Fitting an antibody to a helix-turn-helix domain

The site on this helix-turn-helix domain-containing protein from Sphingomonadales poses a problem of mixed chemistry. Nonpolar side chains and exposed backbone lie beside both acidic and basic residues, so a binder must cover the surface while accommodating its polar groups.

The target sequence is: MPSPNRTEHLRGQDRRPTVEPITMRVPDACRYLGIGRSTLYVLIAKGEVEIIKLGSSTLVLTASLRRLVDGRREPRGGLVEGDD

The starting antibody is: VH: DVQLQESGPSLVKPSQTLSLTCSVTGDSIESGVWSWIRKFPGNRLEYMGYVMLDGKTDYNPSLKSRISITRDTSKNQYYLDLNSVTTEDTATYYCANNTGRYWGQGTLVTVSA VL: DIVLTQSPATLSVTPGNSVSLSCRASQSVYRYLHWYQQKSHESPRLLIKYASTRESGIPSRFRGRGRGTRFRLSINSVETEDFGMYFCQQSESLPKTFGGGTKLEIK

A model of the two together, with the target as the first chain:
């Protein structure tokens, strides 16, 4: 029987998820999606990945990266329902 | 507060080059991706192309031999050149940011002999 | 190019009633479908981005839904300022393309 190294919070007990950064630099965004820089720039041009400038830095909005991935996942069975 | 304003001639003769300017205020054009869109008589909208943060461009294939989009970051302007126009290029031309939140007011360009 | 087909071409409605506008894509655009309003002599105005997210400042009576190839824009309790043209636009595939539009007019 496994040792009682079980956690007290099996699910949903943690009221606050760990806050991920709301922006990231381009190399981190590429790593986050597992794609190259030229592909990321095409996604920016499409408006699928969103950016801001802060001074001379180009920062990618994390929410746009998550939306991109979430929008490409298919439900089991292939049928897509509207959300919101 | 971001604002875009198209300027240029309202009448162009067939075979000439249509040249328009978009002046951007309230943001640096180096900060985003900037587009040209046109609306034909009959309410058909066509996305023409864009210029990116690094100055790279991509164009609608239907226009690629005739279109050029450029920018001047010191003036905070970007430009449309459409070569060898015909009467079928008569449209209202808009500049817009890439996400479609900000648009210029549009400028009607008529191509007529 | 991805073709977006909007229906109906014209929709007549009495203010206070609700309507639903359709946009179908020739292939999946996932959630990269956006809705614009254009009134006479005005520039297009972004209403809904990414199928269902209202742009800042857009009234809650506008609601988008759908993904893949079938999308709808609903307007609850249409107001007189809502009359005009409505276009869907996809950004999944370049070139970006627009639908042919639906004219919303007073009955």
């Amino acid at each position: 029987m496994p040792s009682p190294n079980r956690t007290e919070h099996l699910r949903g007990q943690d009221r606050r998820p760990t806050v991920e950064p709301i922006t990231m630099r381009v190399p981190d965004a590429c790593r986050y999606l597992g794609i190259g820089r030229s592909t990321l720039y095409v996604l920016i041009a499409k408006g699928e990945v969103e950016i801001i400038k802060l001074g001379s830095s180009t920062l990618v909005l994390t929410a746009s990266l998550r939306r991109l991935v979430d929008g490409r996942r298919e439900p089991r069975g292939g049928l897509v329902e509207g959300d919101d | 507060d971001v604002q875009l304003q198209e300027s240029g001639p309202s009448l162009v003769k067939p075979s000439q080059t249509l040249s328009l300017t978009c002046s951007v205020t309230g943001d640096s054009i180096e900060s985003g991706v900037w587009s040209w869109i046109r609306k034909f008589p009959g309410n058909r909208l066509e996305y023409m192309g864009y210029v990116m943060l690094d100055g790279k461009t991509d164009y609608n294939p239907s226009l690629k031999s005739r279109i050029s989009i450029t920018r001047d970051t010191s003036k905070n302007q970007y430009y449309l050149d459409l070569n060898s126009v015909t009467t079928e290029d008569t449209a209202t031309y808009y500049c817009a940011n890439n996400t479609g939140r900000y648009w210029g007011q549009g400028t009607l360009v008529t191509v007529s002999a | 190019d991805i073709v977006l087909t909007q229906s109906p071409a014209t929709l007549s409605v009495t203010p206070g009633n609700s309507v639903s506008l359709s946009c179908r894509a020739s292939q999946s655009v996932y959630r990269y479908l956006h809705w614009y309003q254009q009134k006479s002599h005005e520039s297009p105005r972004l209403l809904i981005k990414y199928a269902s997210t209202r742009e800042s400042g857009i009234p809650s009576r506008f609601r988008g839904r759908g993904r893949g190839t079938r999308f709808r824009l609903s307007i609850n309790s249409v107001e007189t300022e809502d009359f005009g043209m409505y276009f869907c636009q996809q950004s999944e595939s370049l070139p970006k393309t627009f639908g042919g539009g639906t004219k919303l007019e007073i009955k």

Numbering is sequential along each chain. Antibody residues are marked VH or VL, and unmarked residues belong to the target. All structures and rankings are computed, so statements about binding are predictions rather than measurements. Each mutant is compared with its parent, the best design so far.

The first mutant combines VH Tyr50→Phe in CDR-H2 with VH Asn98→Thr in CDR-H3. The tyrosine rests on Ala45, and the asparagine hydrogen-bonds to the backbone of Ile44 and Ala45. The pair ranks higher and becomes the parent. Both new residues touch Ala45, and the threonine keeps the bond to its backbone. A less polar covering may suit this alanine, though neither substitution can be credited alone.

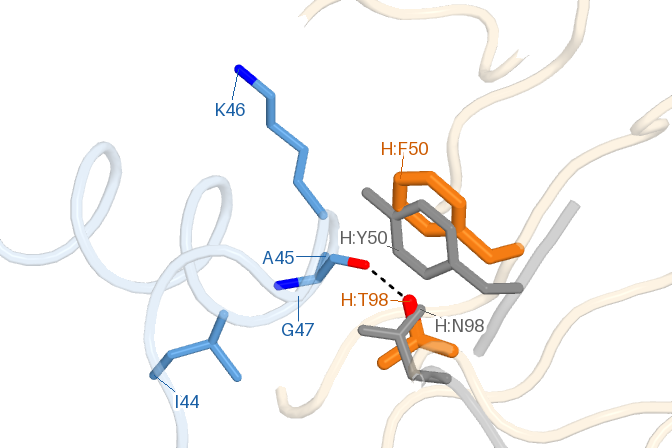
VH Asn98→Thr and Tyr50→Phe beside Ile44, Ala45, Lys46 and Gly47, with old side chains gray, new ones orange and target residues blue. These views use one predicted model apiece and draw its polar contacts as dashes; a bond that most other predictions lack is treated as absent in the text.

Next, VH Thr98→Ile accompanies VL Glu92→Gln in CDR-L3. The threonine bonds to Ala45, while the glutamate, close to Glu48, forms a salt bridge with Arg72 and a backbone hydrogen bond to Lys46. This mutant ranks far lower, with no reliable pose. Losing either the hydroxyl or the charge could be responsible.

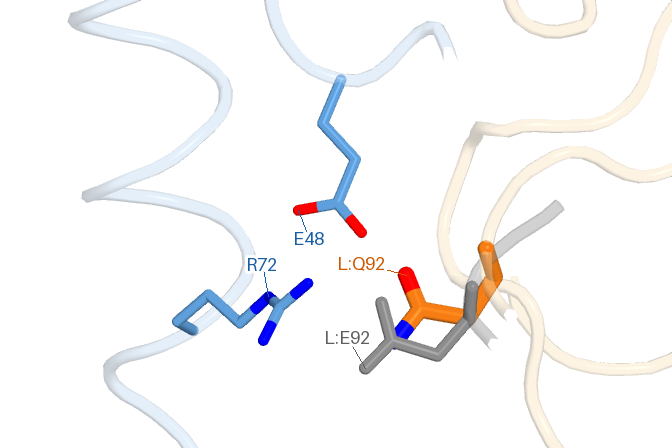
VL Glu92→Gln with Glu48 and Arg72.

VH Leu53→Phe in CDR-H2 is paired with VL Tyr32→Ile in CDR-L1. The leucine lies against Tyr41, Ile44 and Ile51, and the tyrosine against Glu48 and Leu68. The ranking falls. Phenylalanine keeps the same partners, isoleucine trades Leu68 for Gly71, and VL Tyr50 loses its bond to the Gly47 backbone. The new shapes may disturb neighboring contacts.

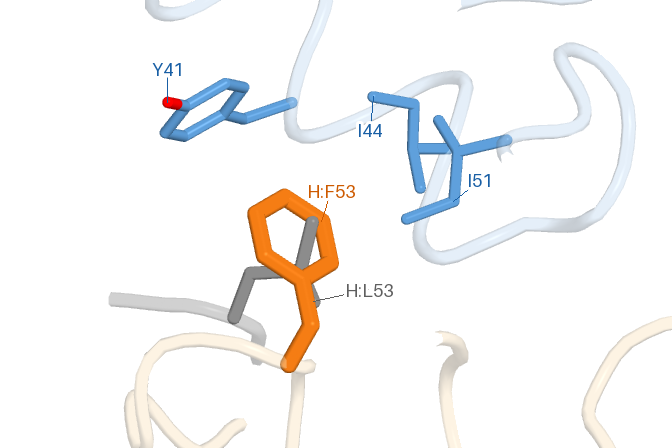
VH Leu53→Phe among Tyr41, Ile44 and Ile51.

VL Tyr32→Gly removes the ring that meets Glu48 and Leu68. The mutant ranks about level with the parent, which stays. Glycine only grazes Glu48, but VL Lys49 gains a salt bridge with Glu50, and VL Tyr50 shifts its hydrogen bond from Glu50 to Arg67. These adjustments may compensate.

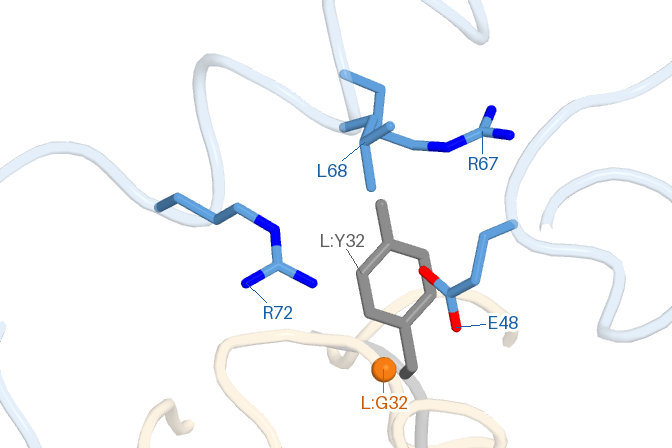
VL Tyr32→Gly near Glu48, Arg67, Leu68 and Arg72.

VH Phe50→Met and VL Tyr30→Glu, in CDR-L1, replace rings lying on Ala45 and Arg72, respectively. Together they rank lower. Methionine still reaches Ala45, but glutamate touches Gly71 and forms no salt bridge with Arg72. Either ring may offer a surface that a flexible chain cannot match.

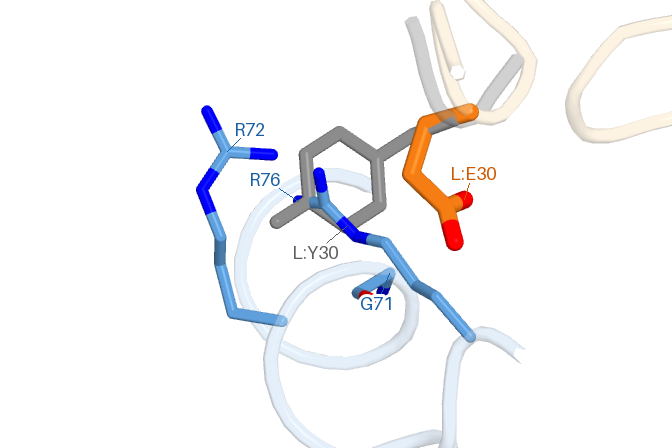
VL Tyr30→Glu near Gly71, Arg72 and Arg76.

VH Phe50→Tyr restores a hydroxyl near Ala45, while VH Met52→Ile changes a CDR-H2 residue touching Val42 and Ala45. The result ranks far lower and has no dependable placement. Since the starting design accommodates tyrosine, the branched isoleucine is a plausible cause, but it is not tested alone.

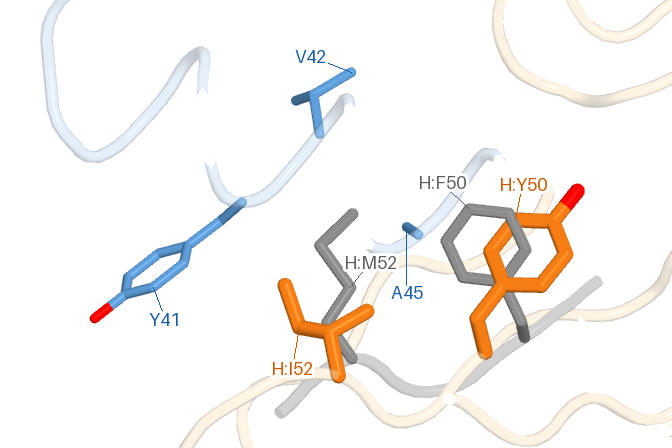
VH Met52→Ile and Phe50→Tyr with Tyr41, Val42 and Ala45.

VH Phe50→Ile alters the contact with Ala45, and VL Glu92→Arg reverses the charge facing Arg72. This combination ranks lower. Isoleucine still meets Ala45, while arginine keeps the backbone bond but loses the salt bridge and sits near the positive Lys46 and Arg72. Repulsion probably contributes.

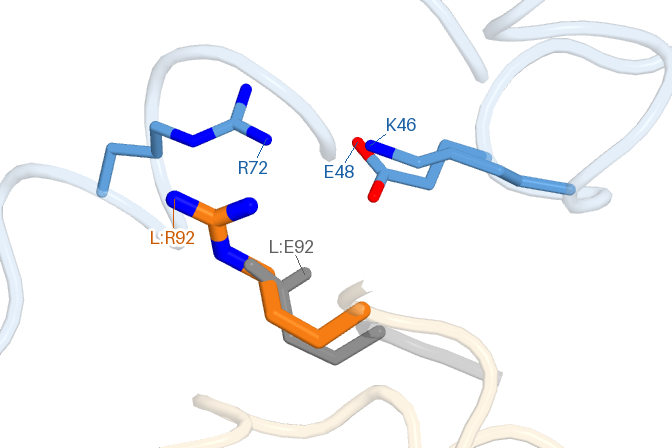
VL Glu92→Arg among Lys46, Glu48 and Arg72.

VH Met52→Asp puts a short acid in place of the side chain touching Val42 and Ala45. It ranks higher and is carried forward. The aspartate merely brushes Tyr41, but nearby VH Asp54 gains a salt bridge with Arg37. The benefit may therefore be indirect, with the loop settling closer to that arginine.

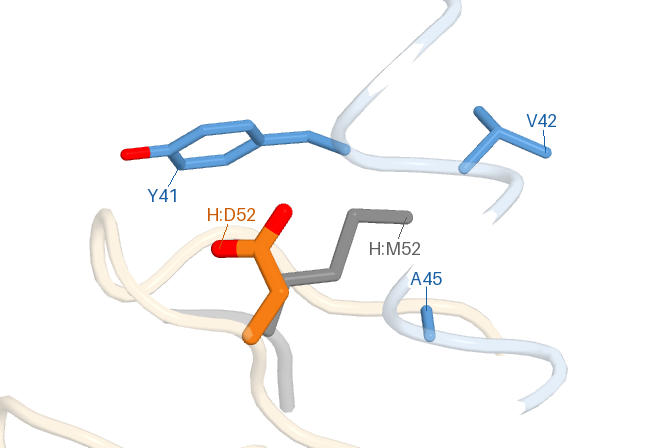
VH Met52→Asp beside Tyr41, Val42 and Ala45.

VH Phe50→Glu exchanges the ring on Ala45 for an acid. The ranking drops far below the parent's, and no convincing pose emerges. Burying a carboxylate against a methyl group is probably costly, because it gives up water without gaining a partner.

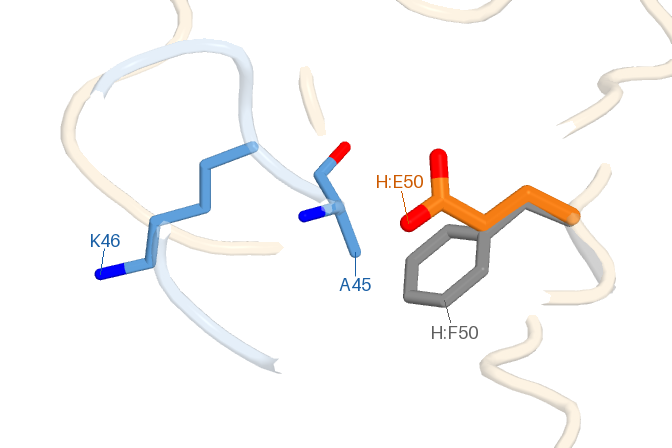
VH Phe50→Glu, laid onto the parent's pose, near Ala45 and Lys46.

VH Asp27→Glu lengthens a CDR-H1 residue that hardly reaches Lys53. The ranking is essentially unchanged, and the parent is retained. Glutamate makes no lasting contact, suggesting that this position is peripheral.

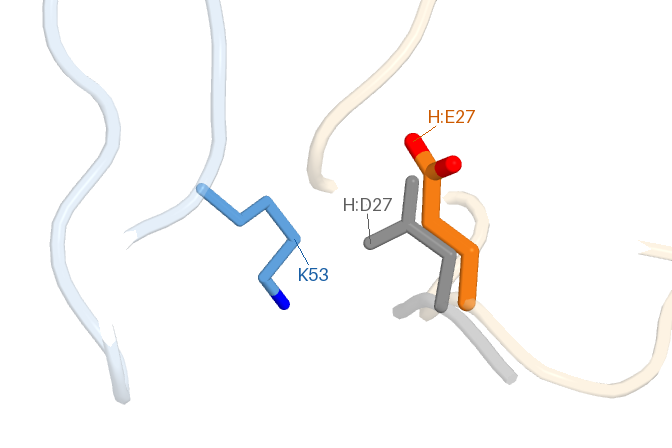
VH Asp27→Glu with Lys53.

In CDR-L3, VL Ser91→Leu replaces a residue that hydrogen-bonds to the Lys46 backbone. This mutant ranks higher, making it the new parent. Leucine lies across Gly47 and Glu48, and VL Tyr32 gains a hydrogen bond to the Leu68 backbone. Covering this loop apparently outweighs the serine's lost bond.

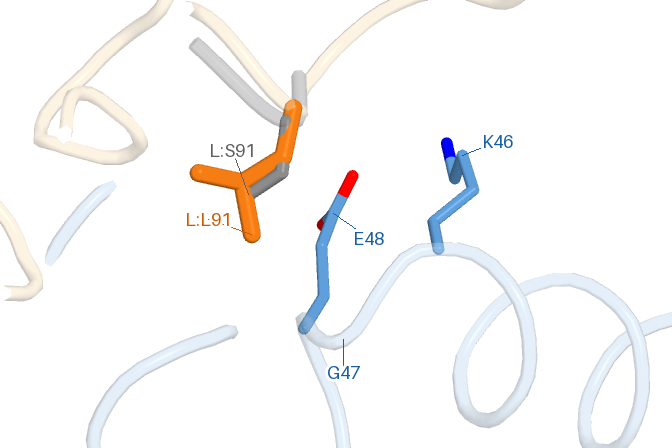
VL Ser91→Leu beside Lys46, Gly47 and Glu48.

VL Leu94→Glu changes the CDR-L3 side chain resting on Lys46. It ranks far lower. Glutamate still touches the lysine but forms no salt bridge, and VL Tyr32 loses its bond to Leu68. Lysine has a long hydrocarbon stem, which may be what this position needs to cover.

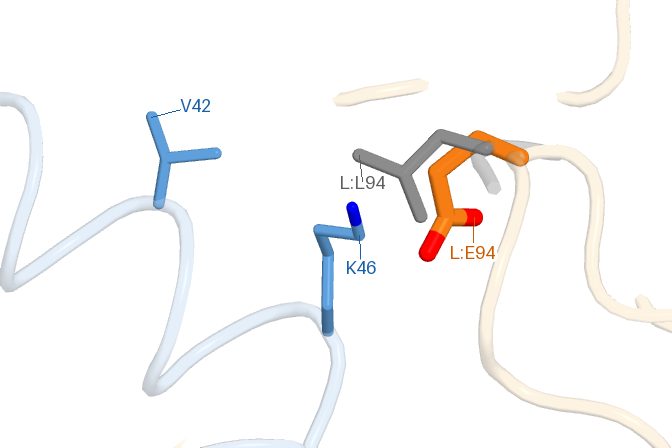
VL Leu94→Glu near Val42 and Lys46.

VH Thr98→Gln and VL Glu92→Asp alter the partners of the Ala45 backbone and Arg72. The pair falls far lower in rank. Aspartate preserves the glutamate's contacts, whereas glutamine bonds to the Ile44 backbone instead and touches Gly47. VL Tyr32 also loses its Leu68 bond. The longer glutamine may shift the fit, although the shorter acid could share responsibility.

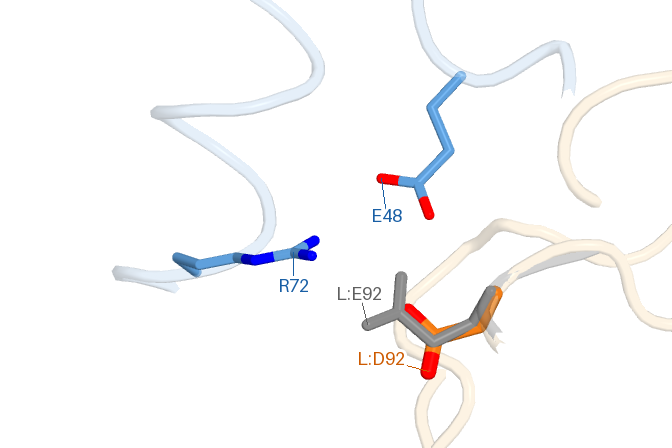
VL Glu92→Asp with Glu48 and Arg72.

VL Arg31→Val removes a CDR-L1 salt bridge with Glu74. The mutant ranks about the same, so the arginine stays. Valine touches Arg67 instead, which may offset a bridge of modest value.

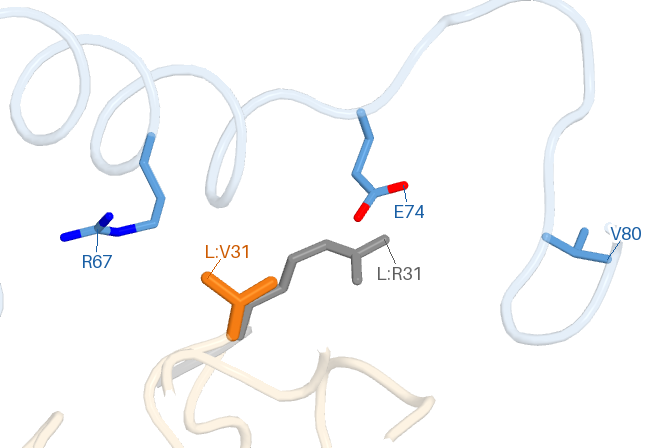
VL Arg31→Val near Arg67, Glu74 and Val80.

VL Leu94→Gly strips away the side chain covering Lys46. It ranks far lower, leaving the pose uncertain. Taken with the glutamate result, this suggests a need for nonpolar bulk, though glycine may also loosen the loop.

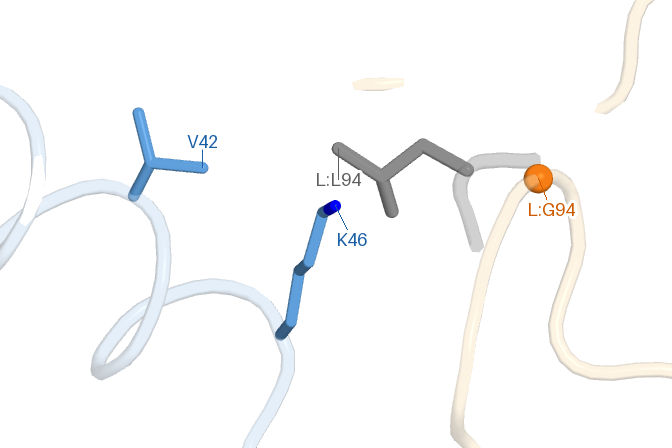
VL Leu94→Gly near Val42 and Lys46.

VL Tyr32→Arg replaces the ring that touches Glu48 and now bonds to the Leu68 backbone. The mutant ranks far lower and finds no credible pose. Glycine is tolerated here in an earlier parent, so the trouble may be a long, positive side chain near Arg67 and Arg72, more than the missing ring.

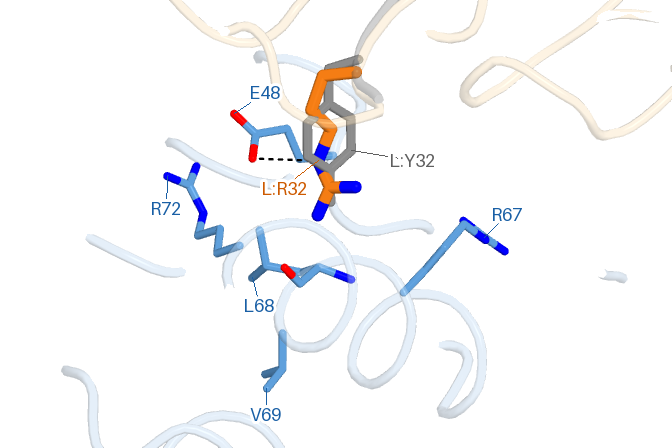
VL Tyr32→Arg among Glu48, Arg67, Leu68, Val69 and Arg72.

The best design carries VH Tyr50→Phe, Met52→Asp and Asn98→Thr, together with VL Ser91→Leu. It ranks far higher than the start, and its predicted interface is moderately confident.

Its sequence is: VH: DVQLQESGPSLVKPSQTLSLTCSVTGDSIESGVWSWIRKFPGNRLEYMGFVDLDGKTDYNPSLKSRISITRDTSKNQYYLDLNSVTTEDTATYYCANTTGRYWGQGTLVTVSA VL: DIVLTQSPATLSVTPGNSVSLSCRASQSVYRYLHWYQQKSHESPRLLIKYASTRESGIPSRFRGRGRGTRFRLSINSVETEDFGMYFCQQLESLPKTFGGGTKLEIK

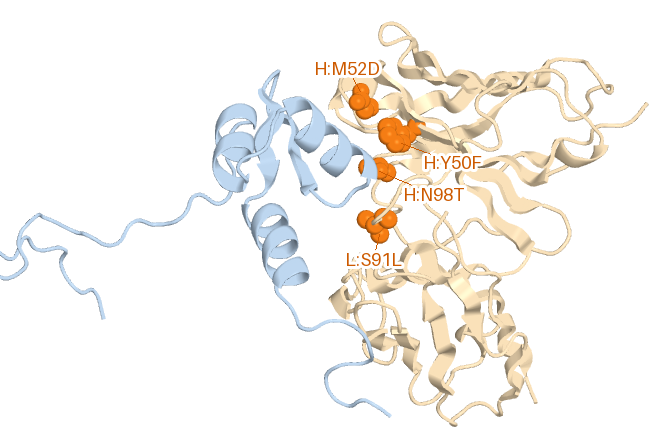
The whole final complex, with the target pale blue, the antibody pale orange and the changed side chains as orange spheres.

The predictions favor close, largely nonpolar coverage of the target from Ala45 to Glu48: VH Phe50 on Ala45, VL Leu94 on Lys46, and VL Leu91 over Gly47 and Glu48. Around this core, the preferred design has a small hydrogen-bonding residue at VH 98, leucine at VH 53 against Tyr41 and Ile51, and aspartate at VH 52, with VH Asp54 reaching Arg37. VL Tyr30 and Glu92 engage Arg72, although their value is inferred only from paired substitutions. VH 27 and VL 31 appear more forgiving. The predictions disfavor an acid at VH 50, an acid or glycine at VL 94, and arginine at VL 32 or, less certainly, VL 92. On this surface, a nearby opposite charge is not enough to justify replacing a side chain that already fits.